Side-chain requirements for a minibinder against an AraC effector-binding domain

The site on this bacterial AraC effector-binding domain-containing protein poses a problem of mixed chemistry. Aromatic and aliphatic side chains lie among glycines, prolines and charged residues, so a binder must cover an uneven nonpolar surface while leaving polar groups paired or in water. The starting design is an 80-residue helical minibinder.

Target sequence: MDLKRQQIDAFTVAGLRVRTTNATEHQPETAKIGPMWGRFFGEELAESIPGKSANSPIYGVYSAYESDASGEFDITAGVAVNAPTKDFESVLIEAGEYLVFEAQGPLPDAVISTWGKIWKFFEENPQIQRRYVTDFEAYTGPESVSVCIGVR

Starting binder sequence: MSEYMRFYEEQMEQYEKLYERVDVRLKRLTGKPLKDFTFDDLQAFASGNLTEEQRELIEDLFQLMAMHAMLKAYEARRQQ

Predicted complex (target, then binder):
Amino acid sequence: MDLKRQQIDAFTVAGLRVRTTNATEHQPETAKIGPMWGRFFGEELAESIPGKSANSPIYGVYSAYESDASGEFDITAGVAVNAPTKDFESVLIEAGEYLVFEAQGPLPDAVISTWGKIWKFFEENPQIQRRYVTDFEAYTGPESVSVCIGVR
Amino acid sequence: MSEYMRFYEEQMEQYEKLYERVDVRLKRLTGKPLKDFTFDDLQAFASGNLTEEQRELIEDLFQLMAMHAMLKAYEARRQQ
């Protein structure tokens, strides 16, 4: 997989948001990410959110980090929008440089393997610093995902 | 030391149980194993009115991804 450093302009994602931790997500009775995505698809939000940008991928946006990956964070399931509406949560993807990790293939393997490469990359390259402001998954094609990690 | 291995093994076991449960249900509902199930398949699966069972499958699929991402972080830190 080729790793690319890319400047990304700011944009807004609207959808459903939860606040959680990795520890919370390992407990089925308290996990929040699965139910959020279940609602997102069950209510057909990818097609019904007002102001959806043409050809928007579905996004999973990580934001509002308490500290780093070990603390609380928000995740938003949504689509890119021209303007927020009152009925949906929104998050601003900050403009800046991102490392783009791409994968193709079946779920969940494409997403999981990509995060595995991300964790290993930053452990092996401590000189490259994550910003911990916004990071996101973008489902860019029928079997493709990009995971974009904000860096300094 | 062995505490890290026990935690990892316990969480991997829970992940594997969930994976098998999702895989069995997905094969029954769609005819595809999880190893072949793409994002396009997910969008087709989720089109129209979802049954409770279909919604639960989507929830479990995303739970798998969240759980395993944590386990990958643990693996990466072990190499210190």
């Amino acid at each position: 997989m080729d790793l690319k450093r890319q400047q990304i302009d700011a944009f807004t994602v609207a959808g459903l948001r939860v606040r959680t931790t990795n520890a919370t997500e390992h407990q089925p009775e308290t996990a929040k990410i699965g139910p959020m995505w279940g609602r997102f698809f069950g209510e057909e939000l990818a097609e019904s959110i007002p102001g959806k940008s043409a050809n928007s991928p579905i996004y999973g946006v990580y934001s509002a980090y308490e500290s780093d990956a070990s603390g609380e964070f928000d995740i938003t399931a949504g689509v890119a929008v021209n303007a927020p509406t009152k009925d949906f949560e929104s998050v601003l993807i900050e403009a800046g440089e991102y490392l783009v990790f791409e994968a193709q293939g079946p779920l969940p393997d494409a997403v999981i393997s990509t995060w595995g490469k991300i964790w290993k990359f930053f452990e092996e390259n401590p000189q490259i610093q994550r910003r911990y402001v916004t990071d996101f998954e973008a489902y860019t094609g029928p079997e493709s995902v990009s995971v974009c990690i904000g860096v300094r | 030391m062995s505490e890290y291995m026990r935690f990892y093994e316990e969480q991997m076991e829970q992940y594997e149980k969930l994976y098998e449960r999702v895989d069995v249900r997905l094969k029954r509902l769609t005819g595809k194993p999880l190893k072949d199930f793409t994002f396009d398949d997910l969008q087709a699966f989720a089109s129209g009115n979802l049954t409770e069972e279909q919604r639960e499958l989507i929830e479990d699929l995303f739970q798998l991804m969240a759980m395993h991402a944590m386990l990958k972080a643990y693996e990466a830190r072990r190499q210190q």

All structures and outcomes here are computed, and none has been checked by experiment. Each variant is made from the running best, initially the starting design, and compared with it. Residues belong to the binder unless labelled as the target's.

(1) L50H replaces a loop leucine that rests on target G42. The mutation is predicted to weaken binding. Histidine still meets target G42, but A69 loses its backbone hydrogen bond to target W119, and K72 leaves target I112 and G116. Leucine may suit the flat glycine surface better, although the local contact does not explain these distant losses.

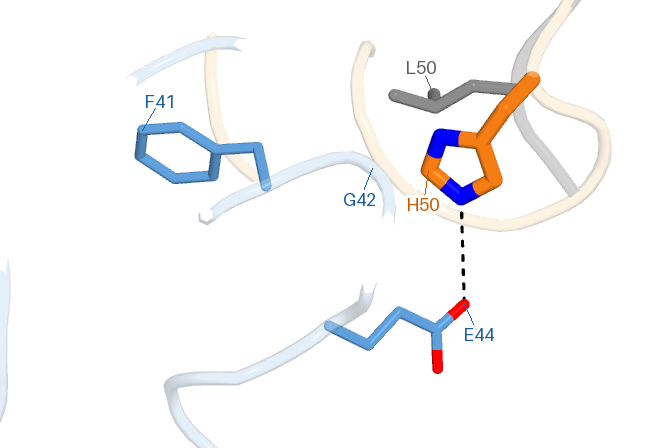
L50H beside target F41, G42 and E44, with the old side chain in gray, the new one in orange and target residues in blue. Each close-up shows one of several predicted models, with close polar atoms joined by dashes; a bond that most other predictions lack is treated as absent in the text.

(2) F37T alters a loop residue whose backbone hydrogen-bonds to that of target L107. Next to the running best, this variant is predicted to bind far worse, and it cannot be placed reliably on the target. Threonine could make the same backbone bond, so the phenyl ring may be needed to hold the loop in shape.

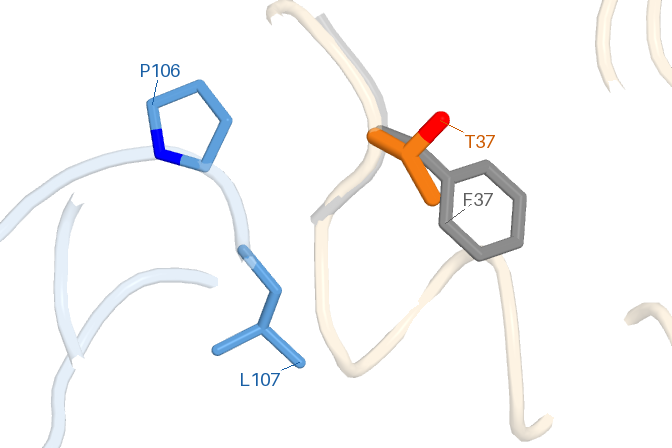
F37T with target P106 and L107.

(3) L61W enlarges a helix 3 residue that grazes target L107 and P108. With this mutation, modelled binding drops sharply. No dependable complex emerges, possibly because the indole is too bulky for the space beside this target loop.

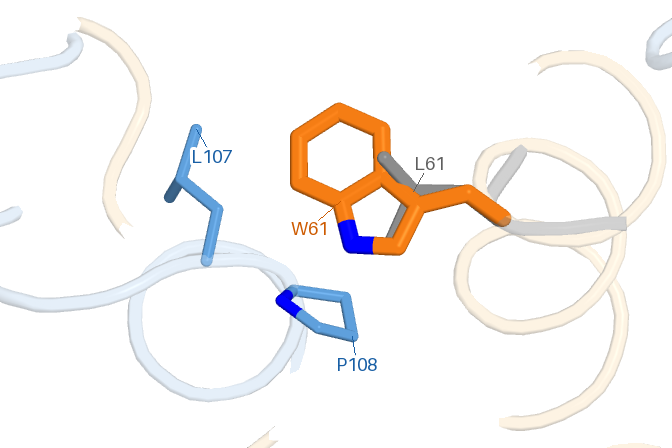
L61W near target L107 and P108.

(4) G48H/F62M changes a loop glycine in faint contact with target E44 and a helix 3 phenylalanine lying against target W37 and F41. Introduced into the running best, the pair produces a large loss in predicted binding, and the binding mode becomes uncertain. Removing aromatic packing and restricting a flexible loop are both plausible causes, which this variant cannot separate.

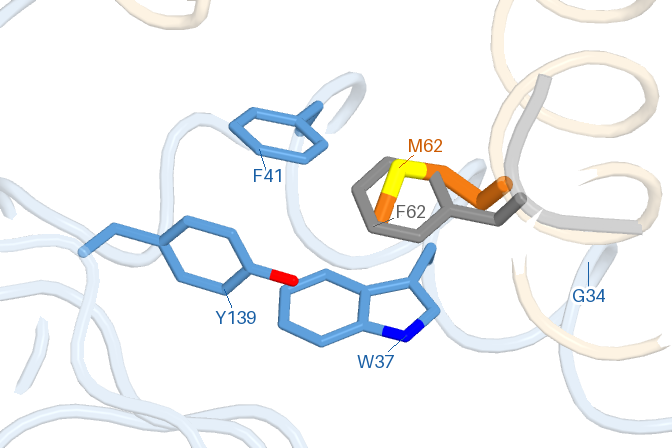
F62M with target G34, W37, F41 and Y139.

(5) L64W replaces a helix 3 leucine that only brushes target P108 and I112. The prediction counts this as a setback for binding. Tryptophan packs against both residues, and contacts appear between T38 and target P106 and between Q63 and target A31, but M65 loses target P108. The larger ring may gain its contacts at the expense of a well-seated neighbour.

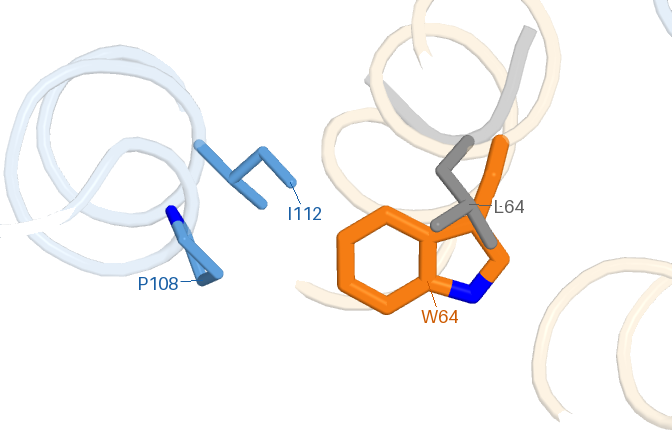
L64W beside target P108 and I112.

(6) Q79N shortens a residue at the end of helix 3 that lightly touches target K120 and E124. The variant is expected to bind about as well as the running best, and it is not carried forward. Asparagine makes no persistent target contact, and K72 loses target I112. Position 79 appears too peripheral for this conservative change to matter much.

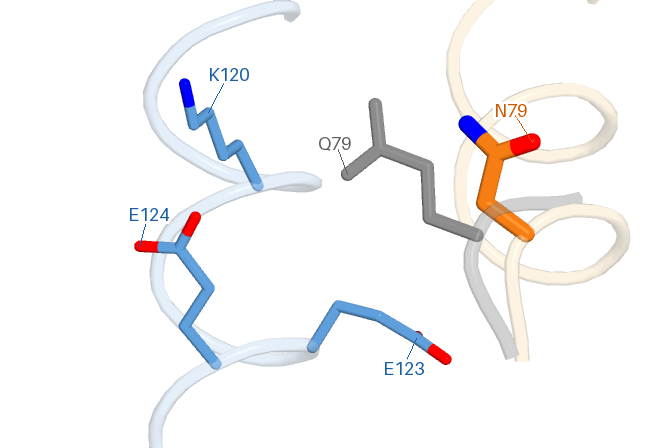
Q79N with target K120, E123 and E124.

(7) Q11L/F62M changes a helix 1 glutamine that contacts target H26 and the phenylalanine on target W37 and F41. Given both mutations, computed binding falls steeply. L11 keeps target H26, whereas M62 retains target W37 but loses target F41. Q63 gains contacts with target E25, A31 and G34, while L50, R55 and A69 lose theirs with target G42, G38 and W119, respectively. Methionine probably cannot span both target rings, though Q11L may share responsibility.

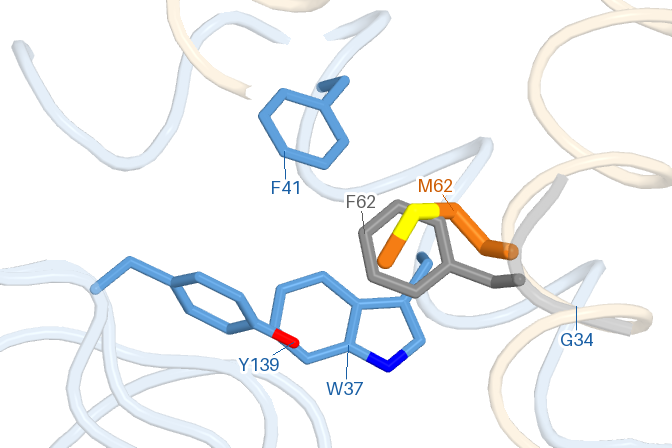
F62M, from Q11L/F62M, near target G34, W37, F41 and Y139.

(8) F39L replaces a helix 2 phenylalanine seated among target F41, I58, L107 and Y139, its backbone hydrogen-bonded to that of target P142. In the running best, this mutation causes a large predicted loss of binding. Leucine keeps the backbone bond and touches target L107 and P142, but no longer reaches target F41, I58 or Y139. K72 also loses target I112. This pocket seems to require the reach and flat face of a ring as well as hydrophobicity.

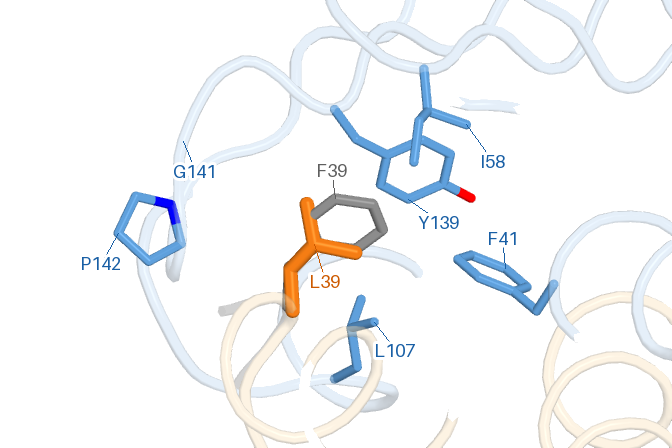
F39L among target F41, I58, L107, Y139 and P142.

(9) D40F/F62V alters a helix 2 aspartate, which lies against target P142 and shares a backbone hydrogen bond with it, and the phenylalanine on target W37 and F41. The pair ranks as a severe loss for modelled binding and gives no trustworthy complex. Valine is short and poorly suited to helices, and phenylalanine removes a charge often favourable at the start of a helix, so either could contribute.

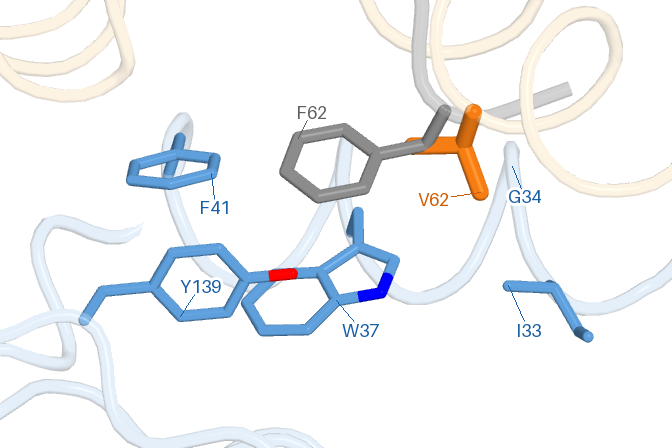
F62V with target I33, G34, W37, F41 and Y139.

(10) A69R lengthens a helix 3 alanine that touches target W115 and hydrogen-bonds through its backbone to target W119. Compared with the running best, the variant is predicted to bind better, and A69R is carried forward. Arginine keeps target W115 and reaches target Y62, while R55 gains a hydrogen bond to the backbone of target G38. The long chain and flat, cationic tip probably suit an aromatic recess that alanine leaves unfilled.

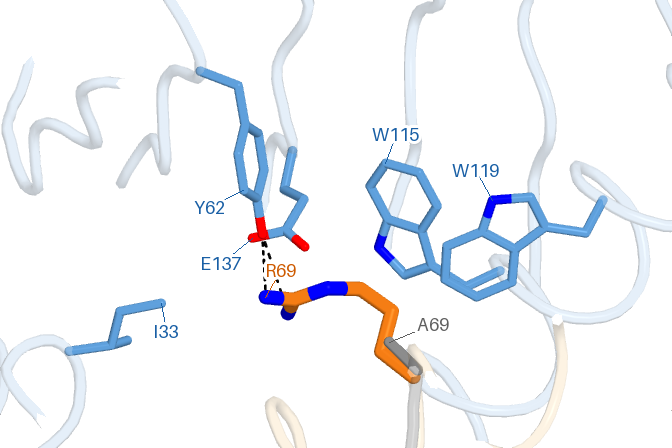
A69R with target I33, Y62, W115, W119 and E137.

(11) I58M replaces a helix 3 isoleucine packed against target F41. With methionine here, predicted binding declines greatly, and the binder's placement is unresolved. The branched isoleucine may supply a shape that a flexible, linear chain cannot, but there are no reliable contacts to confirm this.

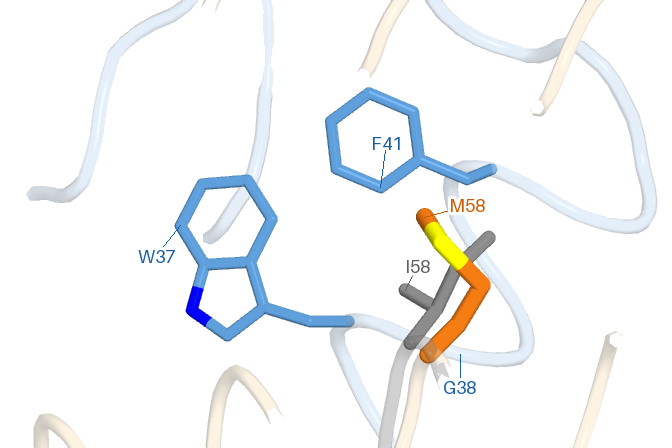
Binder mutation I58M beside target W37, G38 and F41.

(12) E59K/R69F reverses the charge of a helix 3 residue lying on target G34 and P35 and replaces the arginine on target Y62 and W115. Together, the mutations produce a large loss in computed binding, with no well-defined complex. Lysine might be repelled by nearby target R39, or a rigid ring might not fit where arginine does.

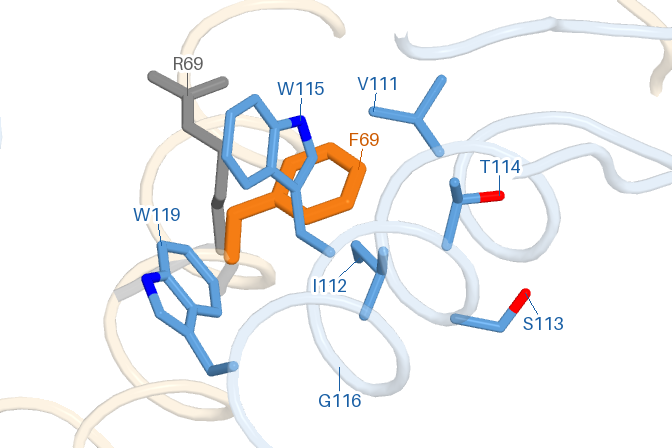
R69F, with the variant laid onto the earlier design's pose, near target I112, W115, G116 and W119.

(13) E59N/R69F again changes the glutamate on target G34 and P35 and the arginine on target Y62 and W115. This combination is judged far worse for predicted binding. The binder sits differently, with F69 against target W37, F41 and Y139 and N59 just reaching target E44. Charge reversal is thus unnecessary for the loss, and suspicion falls on the shared R69F, although it is never tested alone.

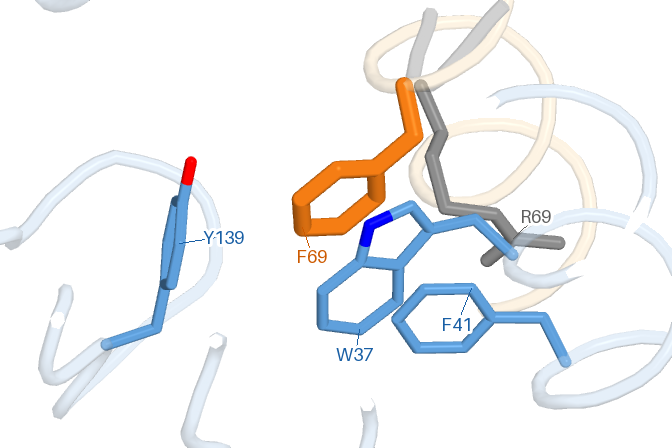
R69F, with the old binder laid onto the new pose, near target W37, F41 and Y139.

(14) E59Q/Q80R neutralizes the glutamate on target G34 and P35 and replaces the terminal glutamine, which hydrogen-bonds to target E123. Next to the running best, the variant binds about equally well in the prediction and is not retained. Q59 keeps the same contacts and R80 forms a salt bridge with target E123, while R55 loses its hydrogen bond to target G38 and its contact with target R39. The charge at position 59 appears dispensable, unless the two mutations offset each other.

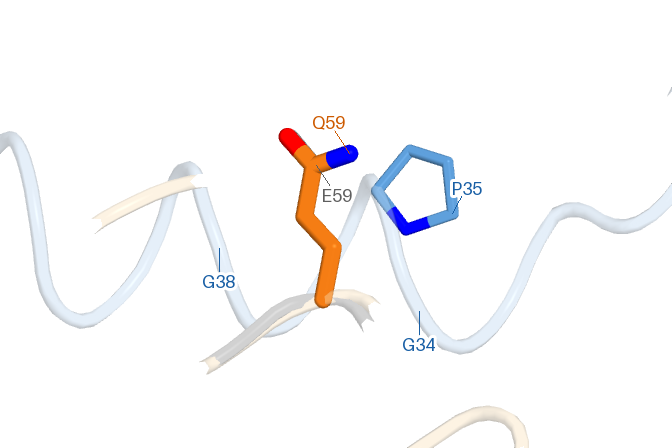
E59Q beside target G34, P35 and G38.

(15) Q63Y replaces a helix 3 glutamine that, in the running best, hydrogen-bonds to the backbone of target E25. Given this mutation, modelled binding drops. Tyrosine bonds instead to the backbone of target H26 and lies against target P28 and A31, but Q11 leaves target H26 and R55 loses its bond to target G38. Accommodating the ring may shift the binder enough to outweigh the added packing.

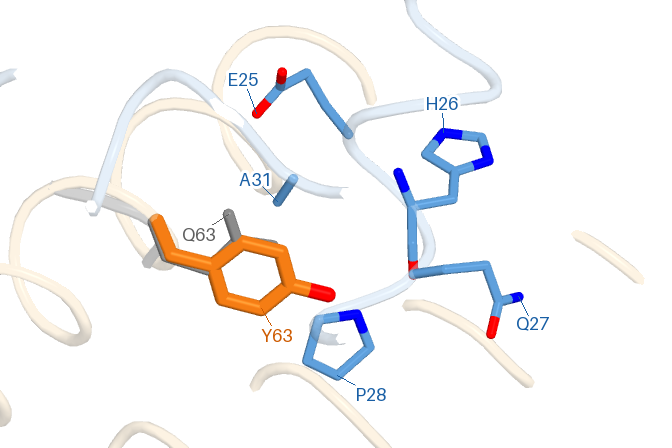
Q63Y with target E25, H26, P28 and A31.

(16) D40T changes the helix 2 aspartate that meets target P142 through packing and a backbone hydrogen bond. Introduced into the running best, it produces a loss in expected binding. Threonine keeps both interactions and adds a hydrogen bond to the backbone of target P142, yet L42 loses target L107, K72 loses target I112, and R55 loses its bond to target G38. Aspartate may support the start of helix 2 better than a branched, neutral residue.

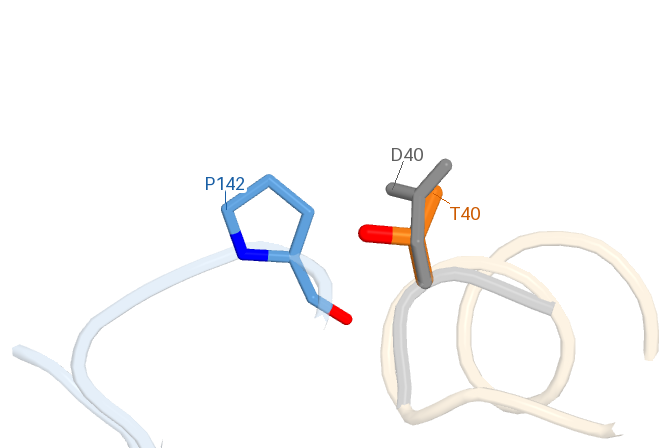
D40T beside target P142.

(17) A73K lengthens a helix 3 alanine that rests on target W119. The mutation counts as a gain for predicted binding and joins A69R in the running best. Lysine stays on target W119 and R77 forms a salt bridge with target E123, although R55 loses its bond to target G38. The lysine chain probably covers more of the indole, and its charge may interact favourably with the ring.

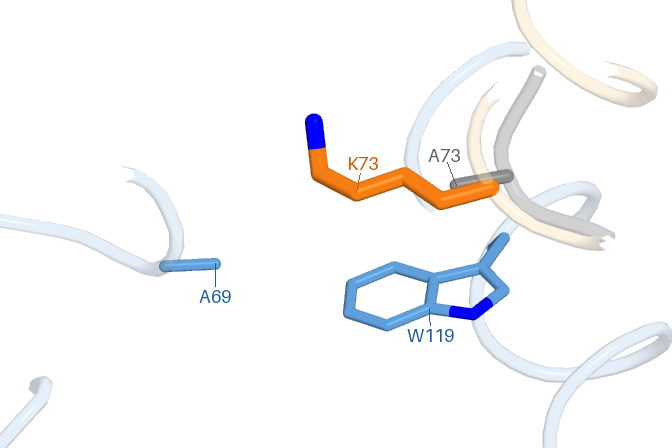
A73K with target A69 and W119.

(18) L18F/H68G changes a helix 1 leucine with no persistent target contact and a helix 3 histidine lying on target I112. Relative to the running best, the variant is predicted to bind better, and both mutations are kept. F18 makes no steady contact either and G68 only skims target I112, but Y15 now packs against that residue, and Y19 and L61 against target P108. Removing histidine may let these neighbours approach, or phenylalanine may adjust the binder's internal packing; neither mutation is tested separately.

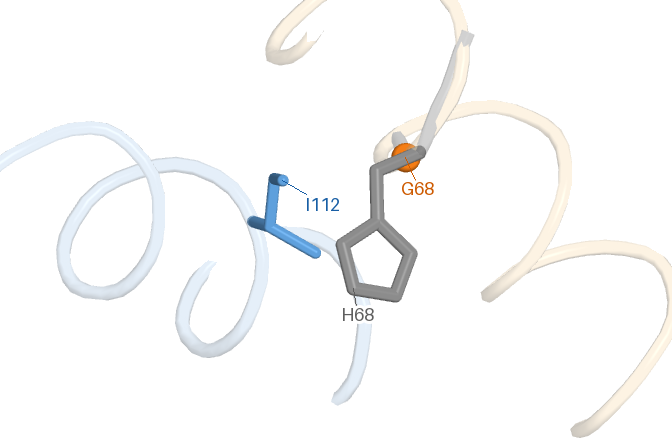
H68G beside target I112.

The overall best design is L18F/H68G/A69R/A73K. Its interface is modelled with confidence, and it is predicted to bind far better than the starting design.

Final binder sequence: MSEYMRFYEEQMEQYEKFYERVDVRLKRLTGKPLKDFTFDDLQAFASGNLTEEQRELIEDLFQLMAMGRMLKKYEARRQQ

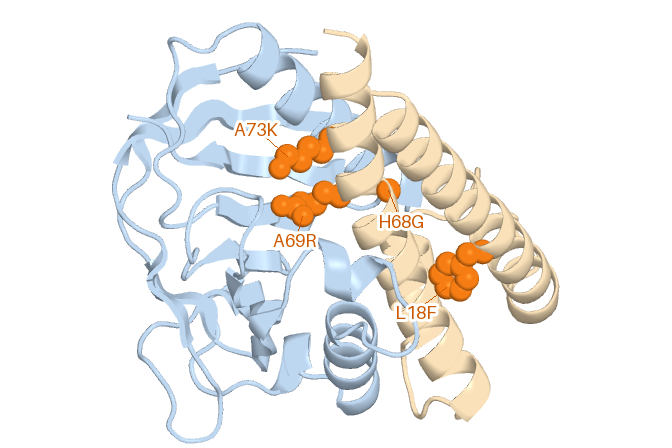
The whole final complex, with the target in pale blue, the binder in pale orange and side chains that differ from the start as orange spheres.

The predictions favour a binder with a closely fitted hydrophobic centre: phenylalanine at position 39 against target I58, L107 and Y139, isoleucine at 58 on target F41, and leucine rather than tryptophan at 61 and 64 beside target P108. Phenylalanine at 62, on target W37 and F41, probably belongs to this set, although it is only mutated alongside other positions. Backbone hydrogen bonds from positions 37 and 40 tie the binder to target L107 and P142, and there phenylalanine and aspartate, respectively, are preferred to threonine.

Around target W115 and W119, the predictions favour long, positively charged side chains, with arginine at 69 and lysine at 73. They also favour phenylalanine at 18 and glycine at 68 as a pair, and they tolerate the polar changes Q79N and E59Q/Q80R. They argue against histidine at 50, tyrosine at 63 and probably phenylalanine at 69, and more generally against shrinking the aromatic anchors or adding bulk that gains contacts by displacing existing ones.